Engineer: How does a minibinder cover a site where aromatic rings and aliphatic side chains lie among charged groups that prefer water? The target is a DUF2093 domain-containing protein.

Target sequence: MMNRYENPRIPGEARIRYLDGDYHIEAPGTFVRCAVTGQVIPLDELKYWSVERQEAYVDAAAALKRYQECEGRRN

Starting binder, 90 residues: MEKLREVLKIMKEAFKEAVEEKRVKELKDIIFKKLFGDPNAEVKEVTYSEREGNYAMAAIVKVEGKYYAVELYVEDGEIVENVYESEEVQ

A model of the two together, with the target as the first chain:
């Protein structure tokens, strides 16, 4: 059951806290979505994420695109 | 081009060794140390997974002024390497 401090999630979508080299499942589910492409990433295929941004990527190309988007905003 | 090949070789060898020794969490420090002080090869980000022994790494590097993403992972007992080049700036 969702509480008032958390955004609703799509059924089956996990809520995850990303860590260095691992992650903790905060709310159960079987997939997450790539922050760049929107593609579904099954948890057993999840390889890439950013701890700083707390988001997942389907591949390194997505991670690069995201890095460059955020680099343009950083000063 | 020669610098990029050197960087890729360093990362692939470090990844292979780390997978064999089950020490993938050390990859960021290893790669950083091996490329530290090189003005033509800067490591910008390294991410890795060792969850349930499914080892993977992605690195964002700036080599001779250009950005690349390098991913390495184990699939069916083999190391897969993919390299992506950035074309963001006109």
């Amino acid at each position: 059951m969702m509480n008032r401090y958390e955004n609703p999630r799509i059924p089956g979508e996990a809520r995850i806290r990303y860590l260095d080299g691992d992650y903790h499942i905060e709310a159960p589910g079987t997939f997450v979505r790539c922050a760049v492409t929107g593609q579904v990433i099954p948890l057993d295929e999840l390889k890439y994420w950013s701890v700083e941004r707390q988001e997942a990527y389907v591949d390194a190309a997505a991670a690069l695109k995201r890095y460059q988007e955020c680099e343009g905003r950083r000063n | 081009m020669e610098k990029l090949r050197e960087v890729l070789k360093i990362m692939k060898e470090a990844f292979k060794e780390a997978v064999e020794e089950k020490r993938v969490k050390e990859l960021k420090d290893i790669i950083f140390k091996k490329l530290f002080g090189d003005p033509n090869a800067e490591v910008k980000e390294v991410t890795y997974s060792e969850r349930e022994g499914n080892y993977a790494m992605a690195a964002i590097v700036k080599v001779e002024g250009k950005y690349y993403a390098v991913e390495l992972y184990v699939e069916d007992g083999e190391i897969v390497e993919n390299v992506y080049e950035s074309e963001e700036v006109q």

Analyst: It has to bury the nonpolar surface while leaving polar groups a partner or access to solvent. All structures and outcomes here come from computed predictions, not affinity measurements.

Engineer: The first trial is Arg51Glu+Glu71Lys. The binder's loop residue Arg51 forms a salt bridge with target Asp22 and hydrogen-bonds to Tyr23, while its Glu71, on strand 3, meets target Tyr48 and Ala60. What happens?

Analyst: Predicted binding is greatly reduced, and the binder cannot be placed reliably. Glu51 may repel target Asp22, but either charge reversal could be responsible. The starting design remains the parent sequence, which only an improvement replaces.

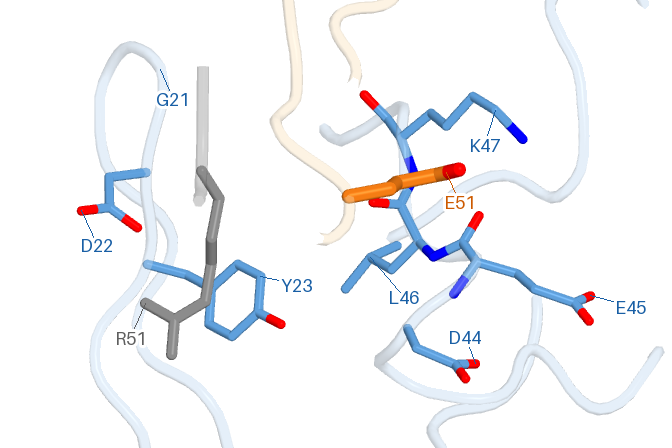
Arg51Glu overlaid on the earlier pose near target Asp22 and Tyr23, with the old side chain gray, the new orange and target residues blue. These views use one predicted model apiece and draw its polar contacts as dashes; the description keeps to bonds found in a majority of the models.

Engineer: What about Glu50Ala? This loop residue shares a backbone hydrogen bond with target Gly21.

Analyst: Predicted binding is improved, so Ala50 enters the parent sequence. The backbone bond persists. Binder Thr47 gains contacts with target Tyr48 and Trp49, and binder Tyr48 trades its Gly21 hydrogen bond for one to Asp20, although Arg51 loses one to target Tyr23. Removing negative charge near target Asp20 and Asp22 plausibly helps.

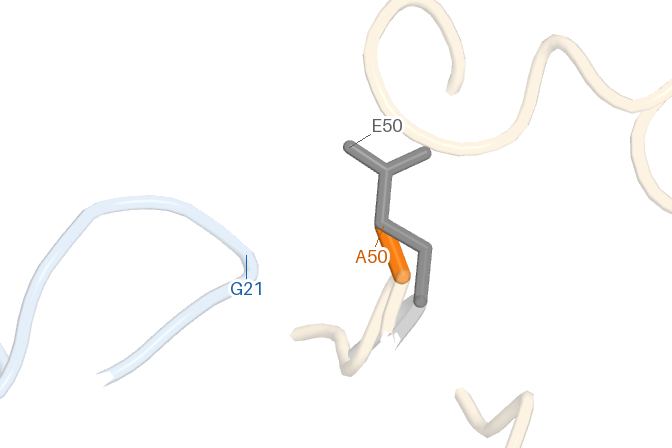
Glu50Ala beside target Gly21.

Engineer: Tyr48Ile replaces the binder's strand 1 ring that touches target Asp20 and Gly21. How does it fare?

Analyst: It reduces predicted binding. Ile48 makes a backbone hydrogen bond with Gly21 but gives up Asp20, and binder Asn54 loses its bond to the target's Leu46 backbone. These losses may contribute, though they do not establish that a ring is required.

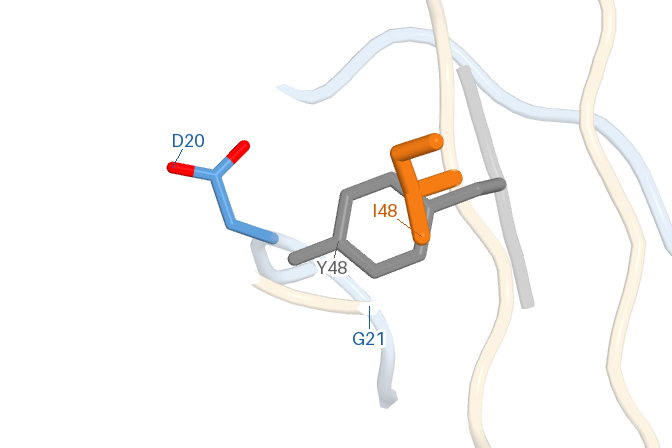
Tyr48Ile with target Asp20 and Gly21.

Engineer: Next door, binder Ser49 rests against target Trp49. What does Ser49Gln do?

Analyst: Predicted binding is reduced. Gln49 keeps that contact and hydrogen-bonds to the target's Leu46 backbone, while binder Asn54 loses its own bond there. The longer side chain may displace an existing partner.

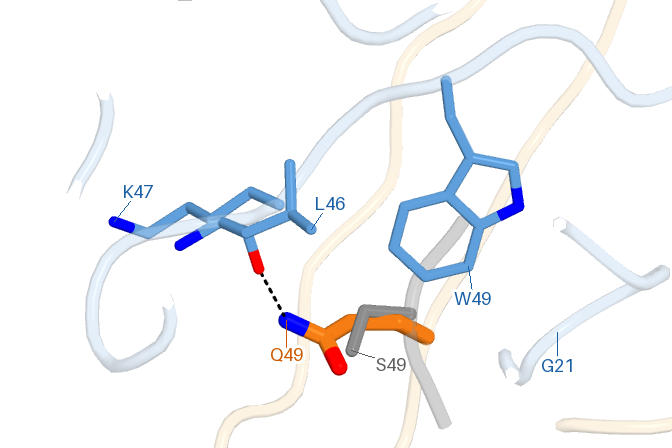
Ser49Gln near target Leu46, Lys47 and Trp49.

Engineer: On strand 2, binder Ala56 sits against target Lys47 and Tyr48. And with Ala56Leu?

Analyst: There is a large reduction in predicted binding. Leu56 touches only Lys47, and the binder's Asn54 hydrogen bond disappears. Leucine probably needs more room than this spot offers.

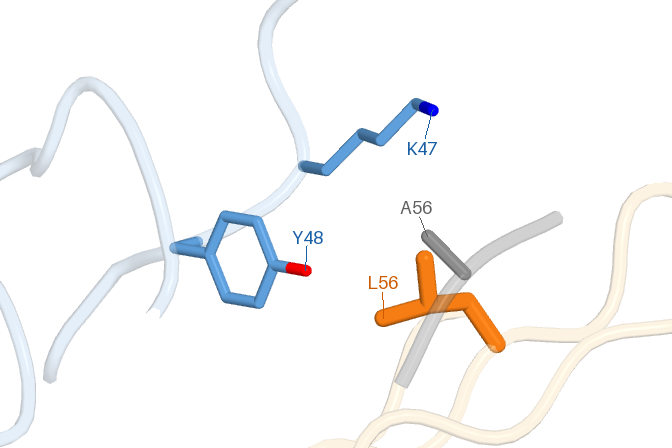
Ala56Leu beside target Lys47 and Tyr48.

Engineer: Ser49His puts a ring where the serine meets target Trp49. What follows?

Analyst: Predicted binding is reduced relative to the parent sequence. His49 still meets Trp49, but binder Asn54, Ala56 and Ala58 lose contacts with target Leu46, Tyr48 and Ala60, respectively. As with glutamine, added bulk seems to unsettle the neighbours.

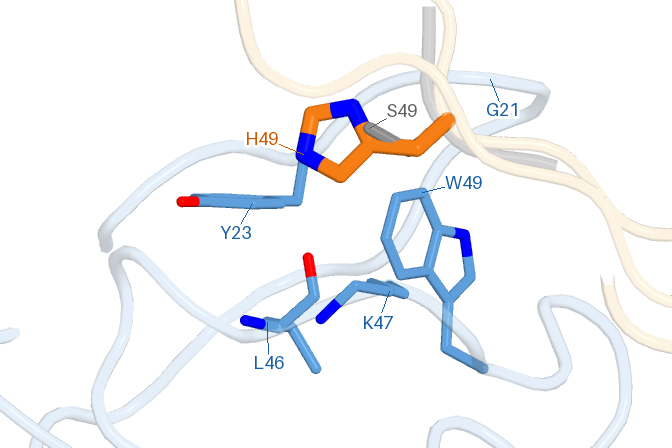
Ser49His near target Leu46, Lys47 and Trp49.

Engineer: How about Thr47Leu, on strand 1? The threonine touches target Tyr48 and hydrogen-bonds to the Trp49 backbone.

Analyst: This change improves predicted binding and is carried forward. Leu47 lies against target Trp49 and Tyr57. Covering those aromatic surfaces likely outweighs losing both the threonine's hydrogen bond and one between binder Glu71 and target Tyr48.

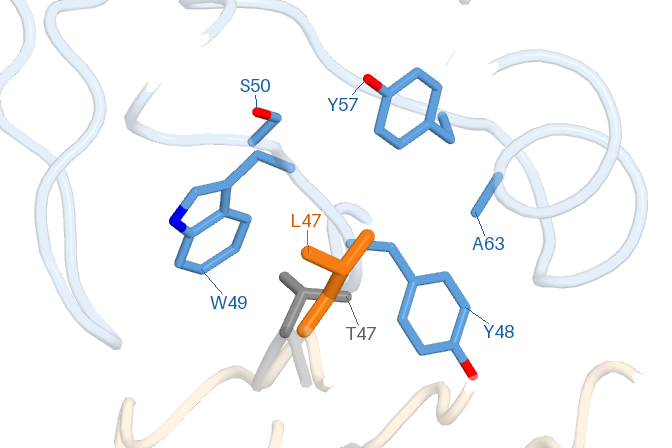
Thr47Leu among target Tyr48, Trp49 and Tyr57.

Engineer: Take Glu17Lys+Tyr67Trp. Binder Glu17, in helix 1, has no lasting target contact, and binder Tyr67, on strand 3, meets the target's own Tyr67.

Analyst: Predicted binding is essentially unchanged. Lys17 stays off the interface, while Trp67 also reaches target Leu64 and Gln68. The wider contact brings no evident benefit, and neither change is kept.

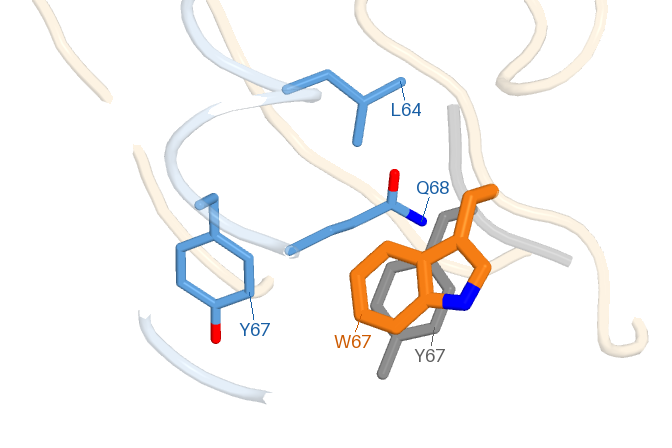
Tyr67Trp with target Leu64, Tyr67 and Gln68.

Engineer: Binder Lys44, on strand 1, also leans on target Tyr67. Does Lys44Leu matter?

Analyst: It leaves predicted binding about the same. Leucine touches the same ring, presumably doing what the lysine's hydrocarbon stem does.

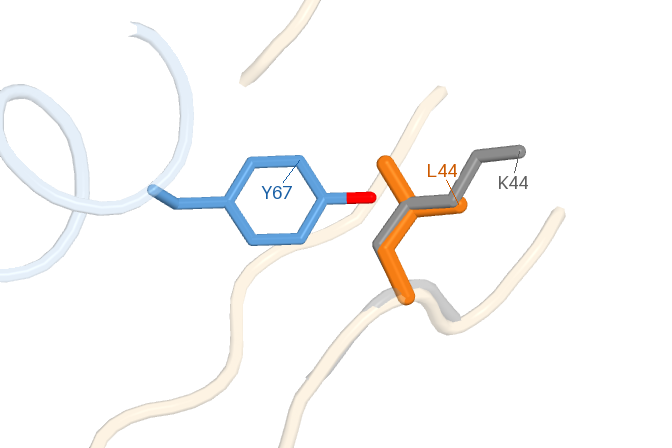
Lys44Leu beside target Tyr67.

Engineer: Ala14Glu adds a charge to binder helix 1, where the alanine makes no consistent contact with the target. Any effect?

Analyst: Predicted binding holds level. Glu14 finds no target partner either, which probably explains it. Binder Glu71 regains its hydrogen bond to target Tyr48, without apparent benefit.

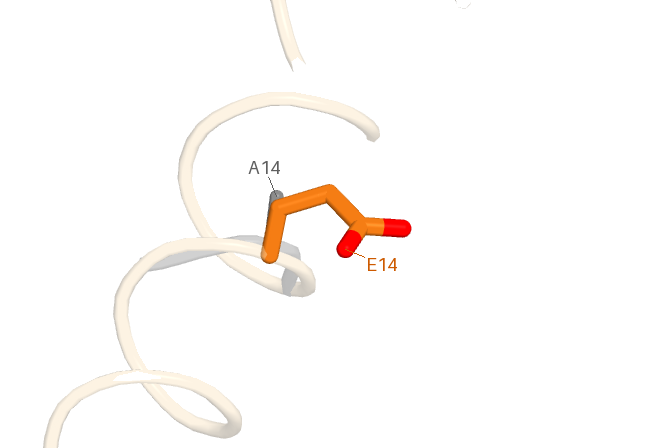
Ala14Glu, with no target residue close enough to draw.

Engineer: What if both of those contacts with target Tyr67 are altered together, as Lys44Leu+Tyr67Trp?

Analyst: Predicted binding is again about unchanged. Both new residues touch the ring, and Trp67 extends to target Leu64 and Gln68. This patch appears to accept either pair, so the parent sequence stands.

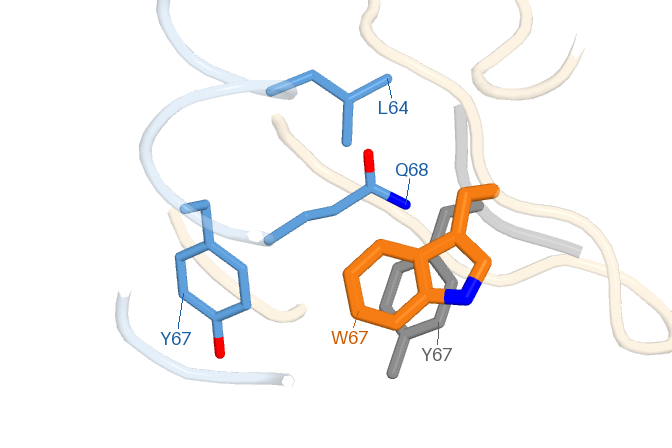
Tyr67Trp near target Leu64, Tyr67 and Gln68.

Engineer: Ala56Phe brings an aromatic ring to the alanine's spot against target Lys47 and Tyr48. What is the result?

Analyst: Reduced predicted binding. Phe56 touches both residues, but binder Asn54 and Glu71 lose their hydrogen bonds to the target backbone at Leu46 and Ala60. The ring may fit only at its neighbours' expense.

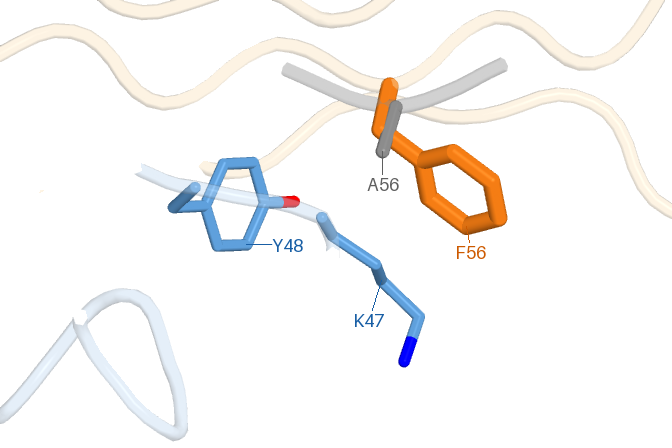
Ala56Phe with target Lys47 and Tyr48.

Engineer: Consider Tyr48Phe+Glu87Thr. Binder Tyr48 touches target Gly21 and hydrogen-bonds to Asp20, while the binder's loop residue Glu87 has no regular target partner.

Analyst: The pair makes no appreciable difference to predicted binding and is not retained. Phe48 still lies against Asp20 and Gly21, and Thr87 remains unengaged. The tyrosine's hydrogen bond therefore looks dispensable.

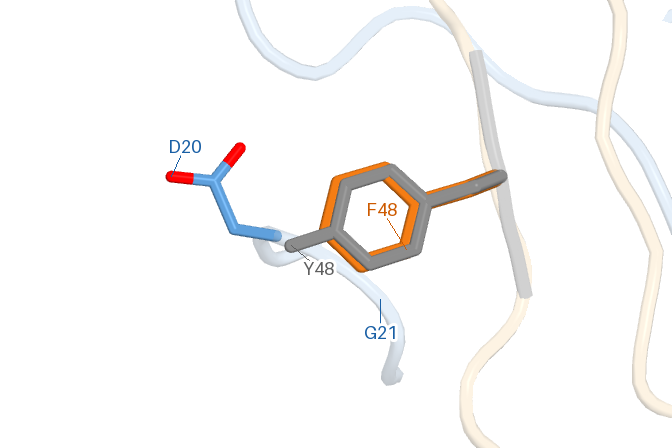
Tyr48Phe beside target Asp20 and Gly21.

Engineer: And Ala56Met, a flexible side chain where the alanine meets target Lys47 and Tyr48?

Analyst: Predicted binding is sharply reduced. Met56 retains only Lys47, and the same backbone bonds vanish as with phenylalanine. Every larger residue tried here suggests crowding, with phenylalanine perhaps costing less because it still reaches target Tyr48.

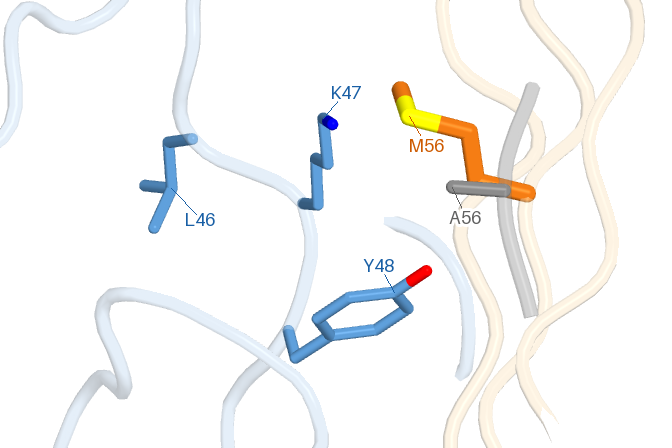
Ala56Met near target Leu46, Lys47 and Tyr48.

Engineer: In Arg51Phe+Tyr84Val, the arginine pairs with target Asp22 and touches Tyr23, and the strand 4 tyrosine covers target Ala60 and Ala61. How does that compare?

Analyst: Predicted binding is reduced. Phe51 touches target Arg4, Asp22, Tyr23 and Trp49 but cannot form the salt bridge. Val84 reaches only Ala61, and binder Glu71 loses its bond to the Ala60 backbone. Either change could account for the decline.

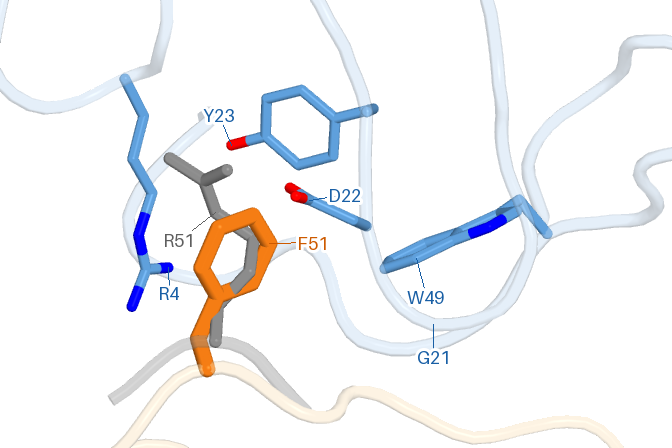
Arg51Phe among target Arg4, Asp22, Tyr23 and Trp49.

Engineer: What comes of Tyr48Val+Ala59Val? Binder Tyr48 contacts target Asp20 and Gly21, whereas binder Ala59, on strand 2, has no persistent target contact.

Analyst: Predicted binding is improved, and both changes join the parent sequence. Val48 only grazes target Gly21, Lys47 and Trp49, and Val59 stays off the interface. Binder Glu71 recovers its bond to target Tyr48, but that also happens in trials without improvement. The contacts do not explain this gain, and neither valine can be credited alone.

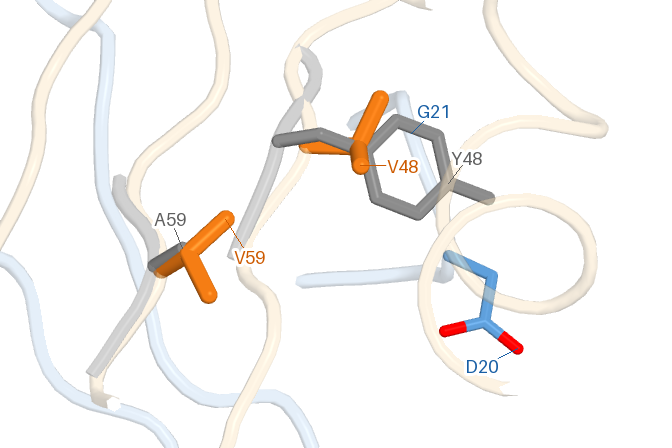
Tyr48Val+Ala59Val with target Asp20 and Gly21.

Engineer: Lys44Ile+Leu47Glu replaces the lysine against target Tyr67 and the leucine against target Trp49 and Tyr57. Where does that land?

Analyst: Predicted binding is greatly reduced. Ile44 keeps the Tyr67 contact, though binder Glu45 loses it, and Glu47 merely brushes target Trp49, Ser50 and Val51. A carboxylate beside the aromatic patch is the likelier cause, but neither change is tested alone.

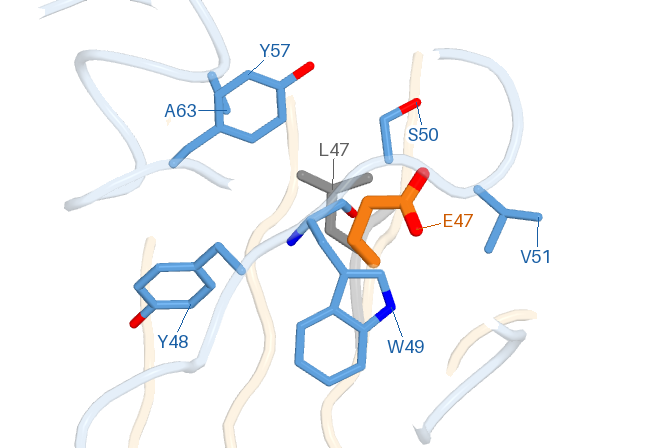
Leu47Glu near target Trp49, Ser50, Val51 and Tyr57.

Engineer: Which design is best overall?

Analyst: The one carrying Thr47Leu+Tyr48Val+Glu50Ala+Ala59Val. Its predicted binding is greatly improved over the start, and its interface is modelled with confidence.

Final sequence: MEKLREVLKIMKEAFKEAVEEKRVKELKDIIFKKLFGDPNAEVKEVLVSAREGNYAMAVIVKVEGKYYAVELYVEDGEIVENVYESEEVQ

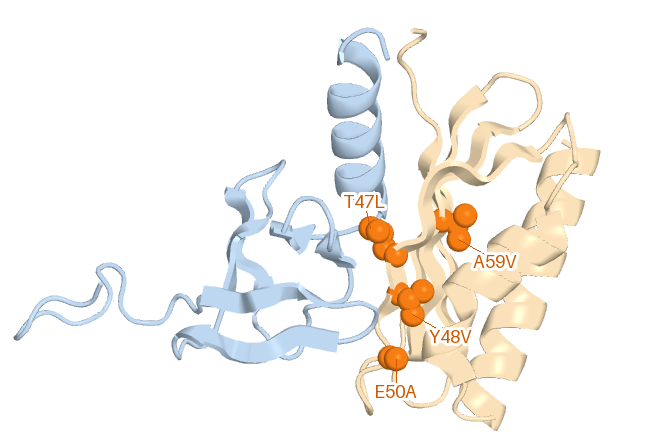
The final complex, with the target pale blue, the binder pale orange and side chains that differ from the start as orange spheres.

Engineer: So what does this target want from a binder?

Analyst: The predictions favor a hydrophobic leucine at binder position 47, against target Trp49 and Tyr57, and small residues nearby: serine at 49, alanine at 56, and alanine over glutamate at 50, where the backbone bonds to target Gly21. They also favor valines at 48 and 59 together. Keeping Arg51 opposite target Asp22, Glu71 by target Tyr48 and Ala60, and Tyr84 over target Ala60 and Ala61 looks prudent, though that evidence comes from paired changes.

Binder Ile60 and Ala69 cover the target helix around Leu64, and binder Lys28 and Glu45 form salt bridges with target Asp20 and Arg53, but their importance is untested. Binder positions 44 and 67 tolerate leucine and tryptophan, respectively, without gain. The predictions argue against bulk at 49 or 56, reversing the charges at 51 and 71 together, and probably an acidic side chain at 47.